# Minibinder mutations against GldH

The target is the gliding motility lipoprotein GldH from Bacteroidales.

Target sequence: MKTKGLFFSLVAGTLLLLSSCGKDEVFKQYKELPNQTWERIEEGKKLTFDNIEITKENESYDIVVMLRHTPYINEDQVKFKMLITSPSGTTRESVHQIKLKDRDNKGWRGDALGDLIDIEEVCKQYVTFSEKGLYTIELVNMGTKYETVGLLEVGLKVVKSDLNIKTK

Starting minibinder: MEEKRLARITLTFFDENDPGKIVKRVEIFKYVSDIEEAFDFADKVVEAIIENSEEDLGVRSISVEMLKPEEQ

A model of the two together, with the target as the first chain:
């Protein structure tokens, strides 16, 4: 049937989708950084993720930040402000610091993919959105250097929280 | 004396022997003058937890949200 090739393509990608819990994602987007650089001062300091649609008011969500960087990144951590703006314009602010190296600085904490390292970090857990509609999340660079070099992509994912405790 | 606000500080740790597994998450509510004070305090707590843990812990992330008075 005409879907066999498409099904194999989906199966080949299924390992990534299963690990990402794709069925519960309400938003996922990556931004490729020009010149592999996230600047702190100019217009490039802010990464805007628009059109995050929340259709249910009382559900709990996790906000996940994804980073793709080189081994030659000029920082040991990425620090940023997260601004969540509701459809009515109400804004919540938090600051997040994601460590890139293991405790002993012997290597990169993330997952190697060729010459690149990927990190996924749950920056906010159990977030409830009080309004239905389109949200905006902005990440504003707060690093110690004016330019974070060696950072290829910054992504954002909004996913339903797993509220069921399976700790027996 | 500057006005202090309540900060929610979240610390997330991993096991160096199993980095894909989150082994500890700590939430601290502390009155601070600003975000910098909150991160300074967080760094000290991280160091103390790592130094006193029997597990080989590393820190994954530190998050700080300064709470508004109406959010308390």
């Amino acid at each position: 049937m005409k879907t066999k090739g498409l099904f194999f393509s989906l199966v080949a990608g299924t390992l990534l989708l299963l690990s990402s819990c794709g069925k519960d994602e309400v938003f996922k987007q990556y931004k490729e950084l020009p010149n592999q650089t996230w600047e702190r001062i100019e217009e490039g300091k802010k990464l805007t993720f628009d059109n995050i649609e929340i259709t249910k008011e009382n559900e709990s969500y996790d906000i996940v930040v994804m980073l793709r960087h080189t081994p030659y990144i000029n920082e040991d951590q990425v620090k940023f402000k997260m601004l969540i703006t509701s459809p009515s314009g109400t804004t919540r602010e938090s600051v997040h610091q994601i460590k890139l190296k293991d405790r002993d600085n012997k290597g990169w904490r993330g997952d190697a993919l060729g010459d690149l390292i990927d990190i996924e970090e749950v920056c906010k857990q159990y977030v409830t959105f009080s309004e239905k509609g389109l949200y905006t999340i902005e990440l504003v660079n707060m690093g110690t250097k004016y330019e974070t070099v060696g950072l290829l992509e910054v992504g954002l994912k909004v996913v339903k929280s797993d509220l069921n405790i399976k700790t027996k | 004396m500057e006005e202090k606000r309540l900060a929610r500080i979240t610390l997330t740790f991993f096991d160096e022997n199993d980095p894909g597994k989150i082994v500890k998450r700590v939430e601290i509510f502390k009155y601070v003058s600003d975000i910098e004070e909150a991160f300074d305090f967080a760094d000290k707590v991280v160091e103390a937890i790592i130094e006193n843990s029997e597990e080989d812990l590393g820190v994954r992330s530190i998050s700080v949200e300064m709470l508004k008075p109406e959010e308390q």

All structures and binding effects described here are computed predictions, not laboratory measurements.

## F14->E and S63->I

Predicted affinity for the F14->E, S63->I variant falls sharply from the starting design, which remains the reference. In the binder's first strand, F14 rests against target D102 and R109; glutamate forms a salt bridge with R109 but loses D102. In the third strand, isoleucine contacts target H96 and C123 but gives up serine's hydrogen bond to H96. Either loss could be responsible.

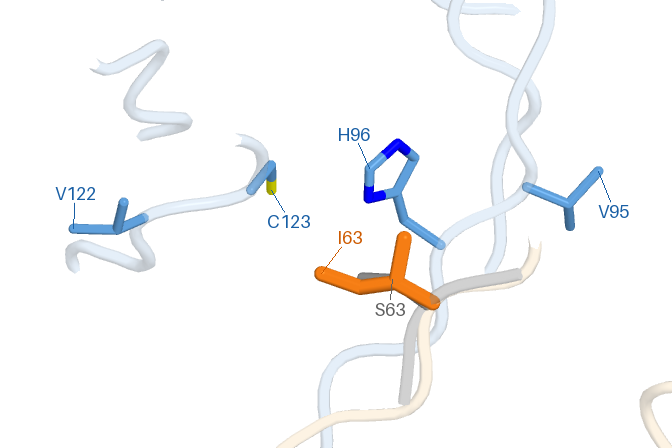
S63->I beside target V95, H96, V122 and C123, with the old side chain gray, the new one orange and the target's residues blue. Throughout, dashed lines are the polar contacts of just the one model drawn; a bond that most other predictions lack is treated as absent in the text.

## E16->F and I62->L

Together, E16->F and I62->L greatly reduce predicted affinity. In the reference, binder loop residue E16 hydrogen-bonds to the backbone of target R103, and I62 pairs its backbone with target Q97. The variant cannot be placed reliably on the target, so its contacts offer no explanation.

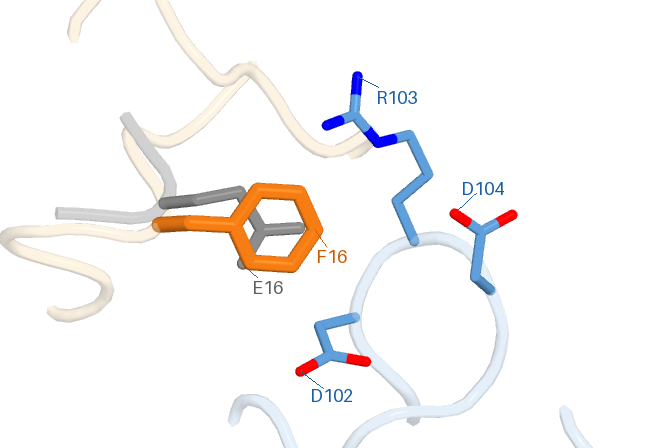
E16->F with target D102, R103 and D104.

## L57->Q and R60->E

If L57->Q and R60->E are applied, binding is expected to drop steeply. Binder position 57 only grazes target R103 either way. R60, in the third strand, forms a salt bridge with target E121 and a hydrogen bond to the E120 backbone. Glutamate loses both, pairing with target R109 while placing a negative charge beside E121. The charge reversal is the likelier cause, though it is not isolated.

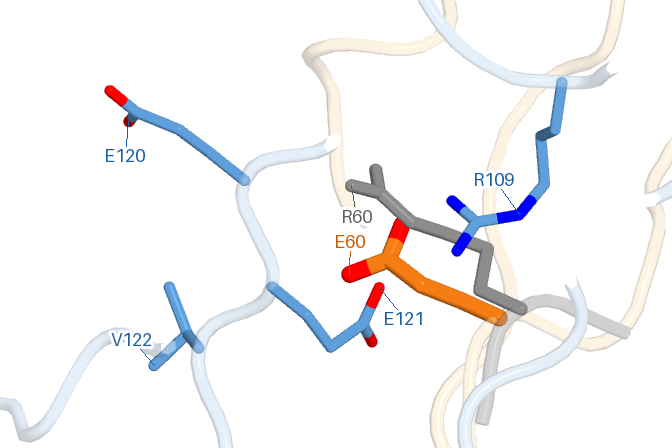
R60->E with target R109, E120, E121 and V122.

## I62->Y

The I62->Y form is predicted to perform worse than the reference. The binder keeps its backbone hydrogen bond to target Q97, and tyrosine adds contact with that residue. The contacts do not explain the decline.

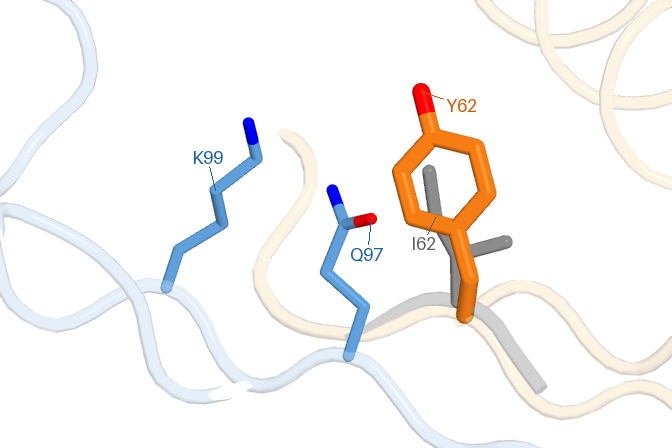
I62->Y with target Q97 and K99.

## S63->Y

Predicted affinity for the S63->Y variant goes far down. No dependable binding arrangement emerges to replace the one in which binder S63 hydrogen-bonds to target H96. Taken with the isoleucine variant, this suggests that the site suits a small polar side chain.

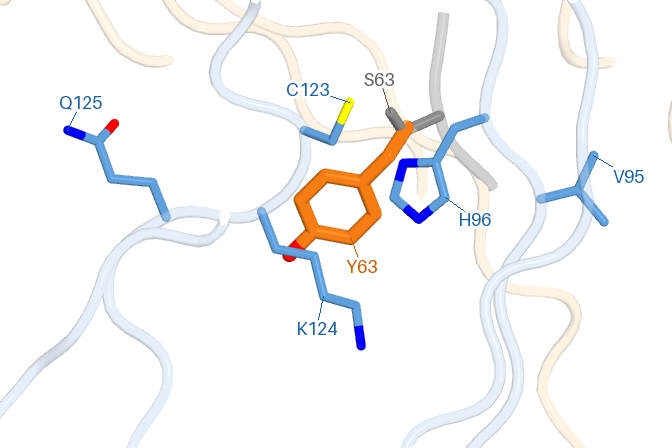
S63->Y with target V95, H96, C123, K124 and Q125.

## E65->Q

The E65->Q substitution strongly reduces modelled affinity. E65, in the binder's third strand, forms salt bridges with target R92 and K124. Glutamine still lies against target S94 and hydrogen-bonds to K124, but the salt bridges are gone. Because the side chains are similar in shape, charge is probably what matters.

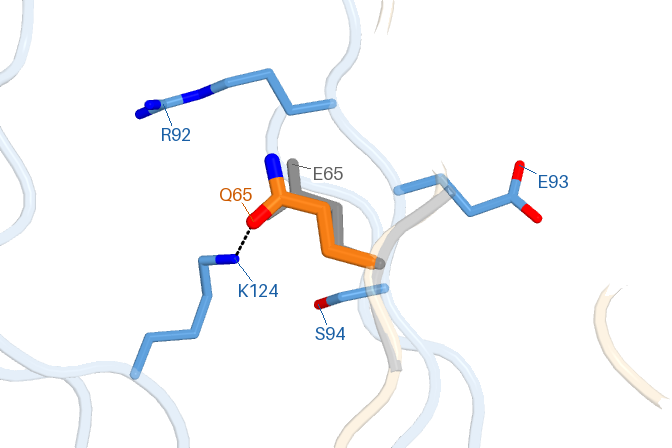
E65->Q with target R92, E93, S94 and K124.

## E16->R and L57->P

With E16->R and L57->P, binding is predicted to weaken greatly. Binder R16 gains a salt bridge with target D102, but it brings positive charge near target R103 and loses the hydrogen bond to that backbone. P57 loses leucine's faint contact with R103, and proline may also distort the binder's strand. Their effects cannot be separated.

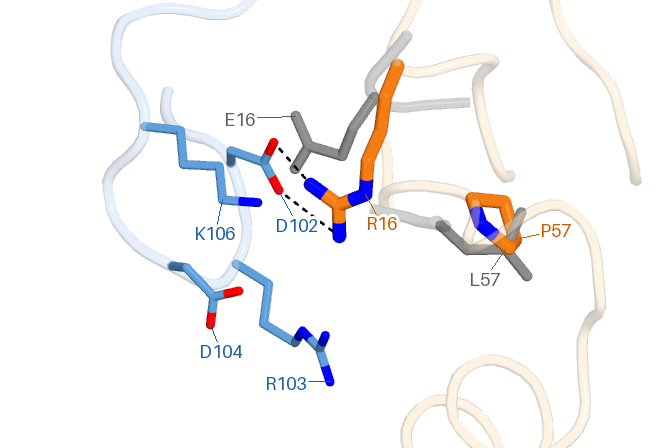
E16->R and L57->P with target D102, R103, D104 and K106.

## E65->A

The E65->A form fares far worse than the reference in prediction, and its position on the target is uncertain. Alanine has neither the reach nor the charge to engage target R92 and K124. Like glutamine, it points to a need for an acid here.

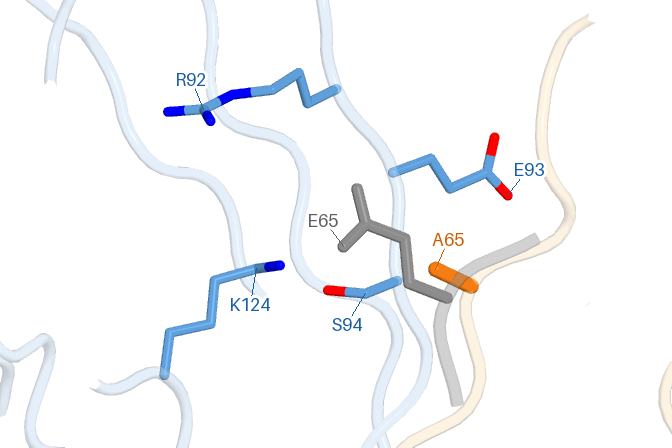
E65->A with target R92, E93, S94 and K124.

## V64->A

Computed affinity for the V64->A variant goes down. The binder's backbone hydrogen bond to target V95 survives, so the contacts give no clear cause. Alanine favors strands less than valine does and may support this pairing less well.

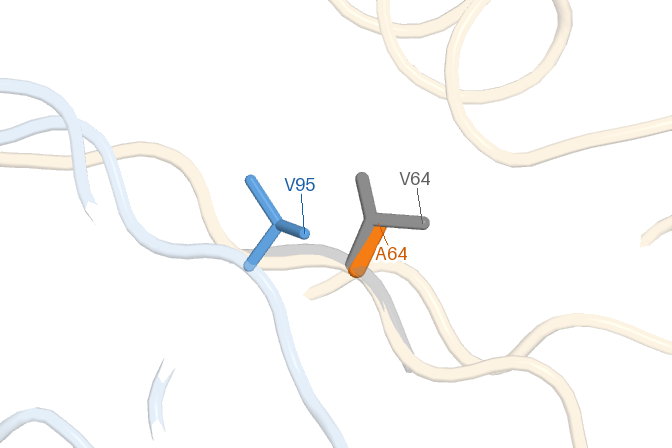
V64->A with target V95.

## R60->K and V64->I

Combining R60->K and V64->I severely reduces predicted affinity. Both are conservative changes to binder residues whose backbones pair with the target, at K99 and V95 respectively. Yet the model finds no trustworthy placement for the variant, and neither mutation can be singled out.

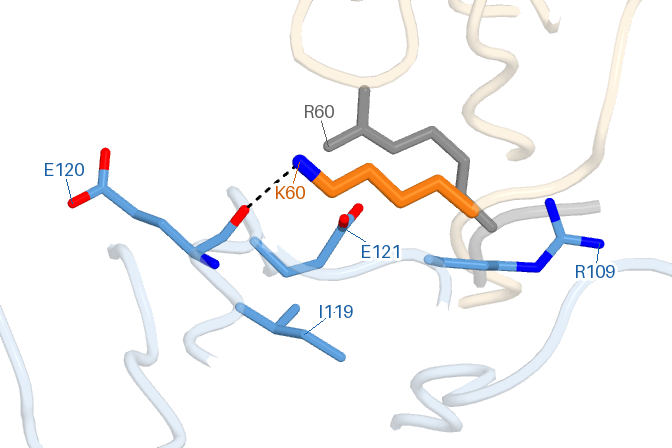
R60->K with target R109, I119, E120 and E121.

## R25->N and R60->Q

If R25->N and R60->Q are applied, binding is expected to fall substantially. Position 25, in the binder's second strand, only brushes target Q125 before and after. Q60 hydrogen-bonds to target R109 and E121, but lacks arginine's salt bridge with E121 and its bond to the E120 backbone. Those losses may contribute, although the mutation at 25 could too.

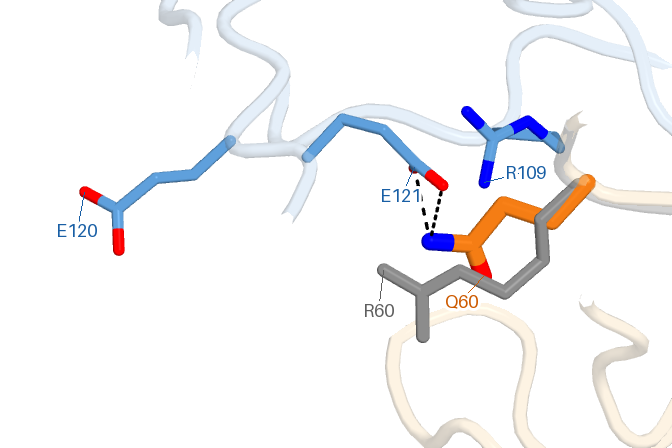
R60->Q with target R109, E120 and E121.

## E16->Q

The E16->Q form is predicted to perform better than the reference. Binder E16 sits close to target D102, another acid. Glutamine removes that pairing of like charges and stays against target R103, though without the hydrogen bond to its backbone. The gain probably comes from relieving repulsion without adding a positive charge near R103, as arginine does. This variant becomes the reference.

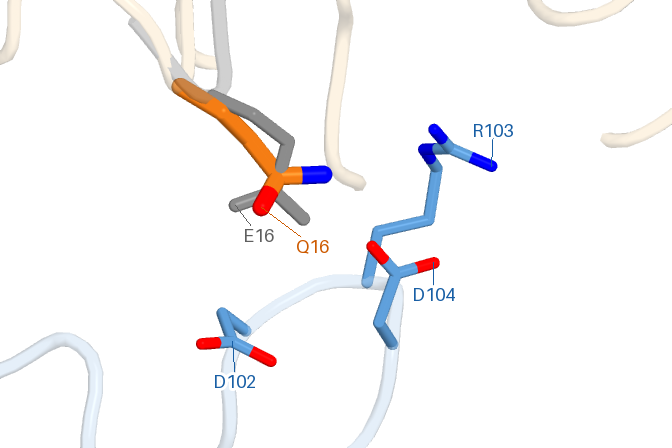
E16->Q with target D102, R103 and D104.

## R60->Q

Predicted affinity for R60->Q, now made alone on the new reference, goes down. Glutamine keeps the backbone pairing with target K99 and hydrogen-bonds to E121. It loses the E121 salt bridge and the backbone-mediated bonds to target R109 and E120. Arginine's attraction to E121 appears to outweigh its proximity to the positive R109.

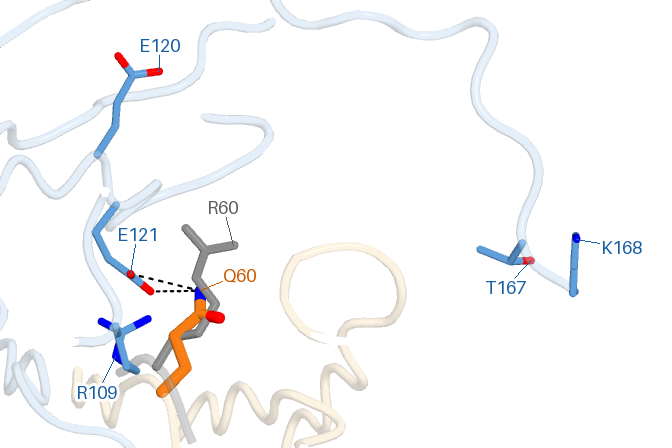
R60->Q with target R109, E120, E121, T167 and K168.

## R25->K and R60->K

The R25->K, R60->K pair is roughly neutral for predicted affinity, and the reference is retained. Binder R25 hydrogen-bonds to target Q125 in this reference, whereas lysine only skims V122 and Q125. K60 loses the bond to the target's E120 backbone but keeps the E121 salt bridge, which may explain the tolerance. The earlier drop with K60 could therefore reflect V64->I or the different background.

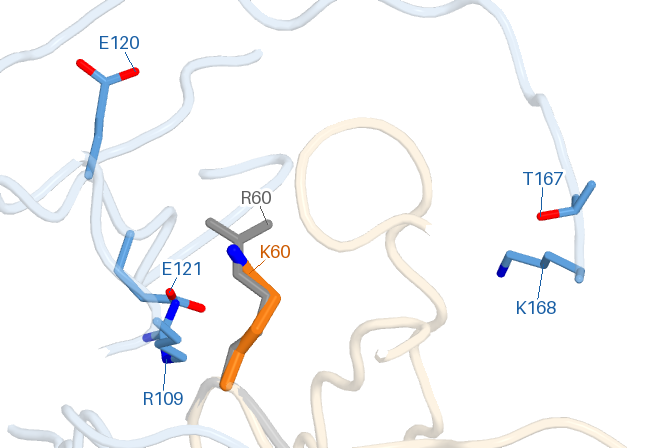
R60->K with target R109, E120, E121, T167 and K168.

## D56->L and V59->L

If D56->L and V59->L are applied, binding is expected to go up. In a binder loop, L56 replaces aspartate's salt bridge to target R103 with nonpolar contact. In the third strand, V59 rests against target K99, while L59 only lightly contacts K99 and R109. Binder S63 also gains a hydrogen bond to the target's C123 backbone. Leucine may suit the hydrocarbon stem of R103, but neither mutation is tested alone. Both are carried into the new reference.

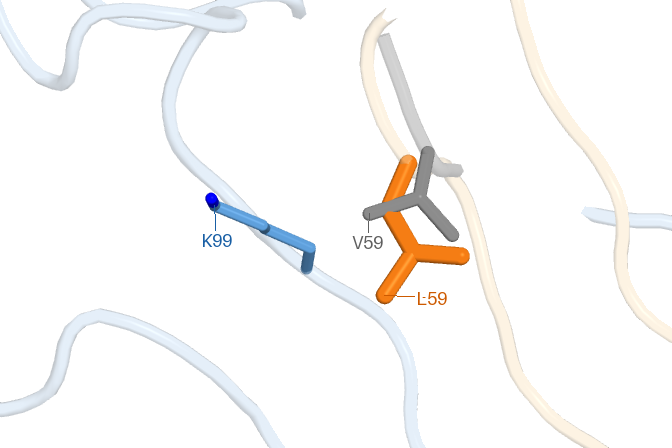
V59->L with target K99.

## F14->R

The F14->R form performs far worse than the reference in prediction. Arginine makes a salt bridge with target D102 but sits against the like-charged R109. Binder R60 also loses its backbone hydrogen bond with R109, and binder K68 its bond to the target's T91 backbone. Either charge at position 14 seems to suit only one of these target neighbors, whereas phenylalanine can lie against both.

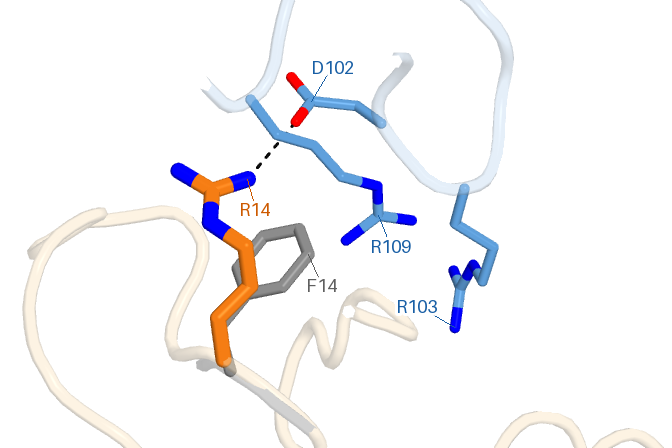
F14->R with target D102, R103 and R109.

## R60->M

Predicted affinity for the R60->M variant declines. Methionine preserves the backbone bonds with target K99 and R109 but no longer engages E120 or E121, and binder S63 loses its bond to target C123. A long side chain without positive charge appears insufficient.

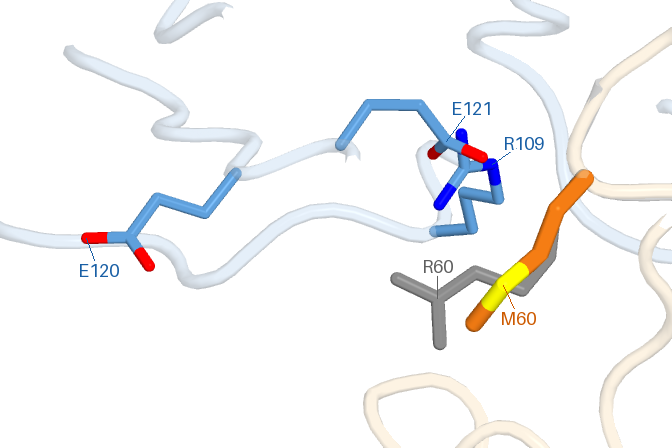
R60->M with target R109, E120 and E121.

## The resulting design

The best design carries E16->Q, D56->L and V59->L. It is predicted to bind far better than the starting design, and its interface is modelled with confidence.

Final sequence: MEEKRLARITLTFFDQNDPGKIVKRVEIFKYVSDIEEAFDFADKVVEAIIENSEELLGLRSISVEMLKPEEQ

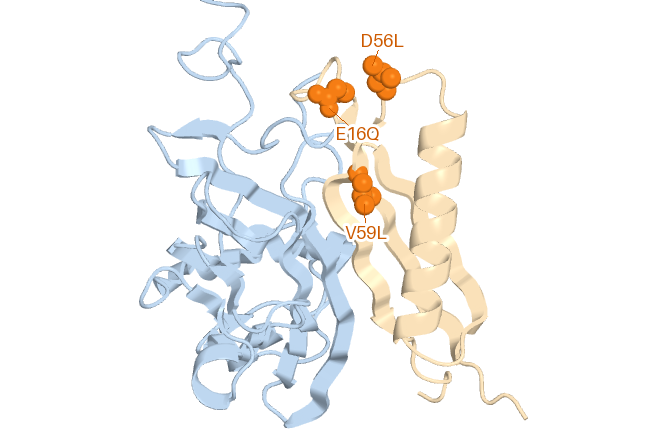
The final complex, with the target pale blue, the binder pale orange and side chains that differ from the start as orange spheres.

## What this target wants from a binder

The predictions favor a binder strand running along the target's strand, with the backbones of binder R60, I62 and V64 bonded to target K99, Q97 and V95. Isoleucine at 62 and valine at 64 fare better than the alternatives tried. Binder I35 and F39 add helix contacts around target V95, although neither is varied.

Along the binder strand, the predictions favor a positive charge at 60 for target E121, a small hydrogen-bonding side chain at 63 for target H96, and an acid at 65 for target R92 and K124. Lysine can stand in at 60 in one context, alongside K25.

Near the target loop bearing D102, R103 and R109, the favored binder residues are uncharged: phenylalanine at 14, glutamine at 16, and leucines at 56 and 59, supported only as a pair. The models argue against neutralizing 60 or 65, adding bulk at 63, or placing charges at 14 and 16. Beside this mixed-charge loop, a new salt bridge can come with a new repulsion and weaker predicted binding.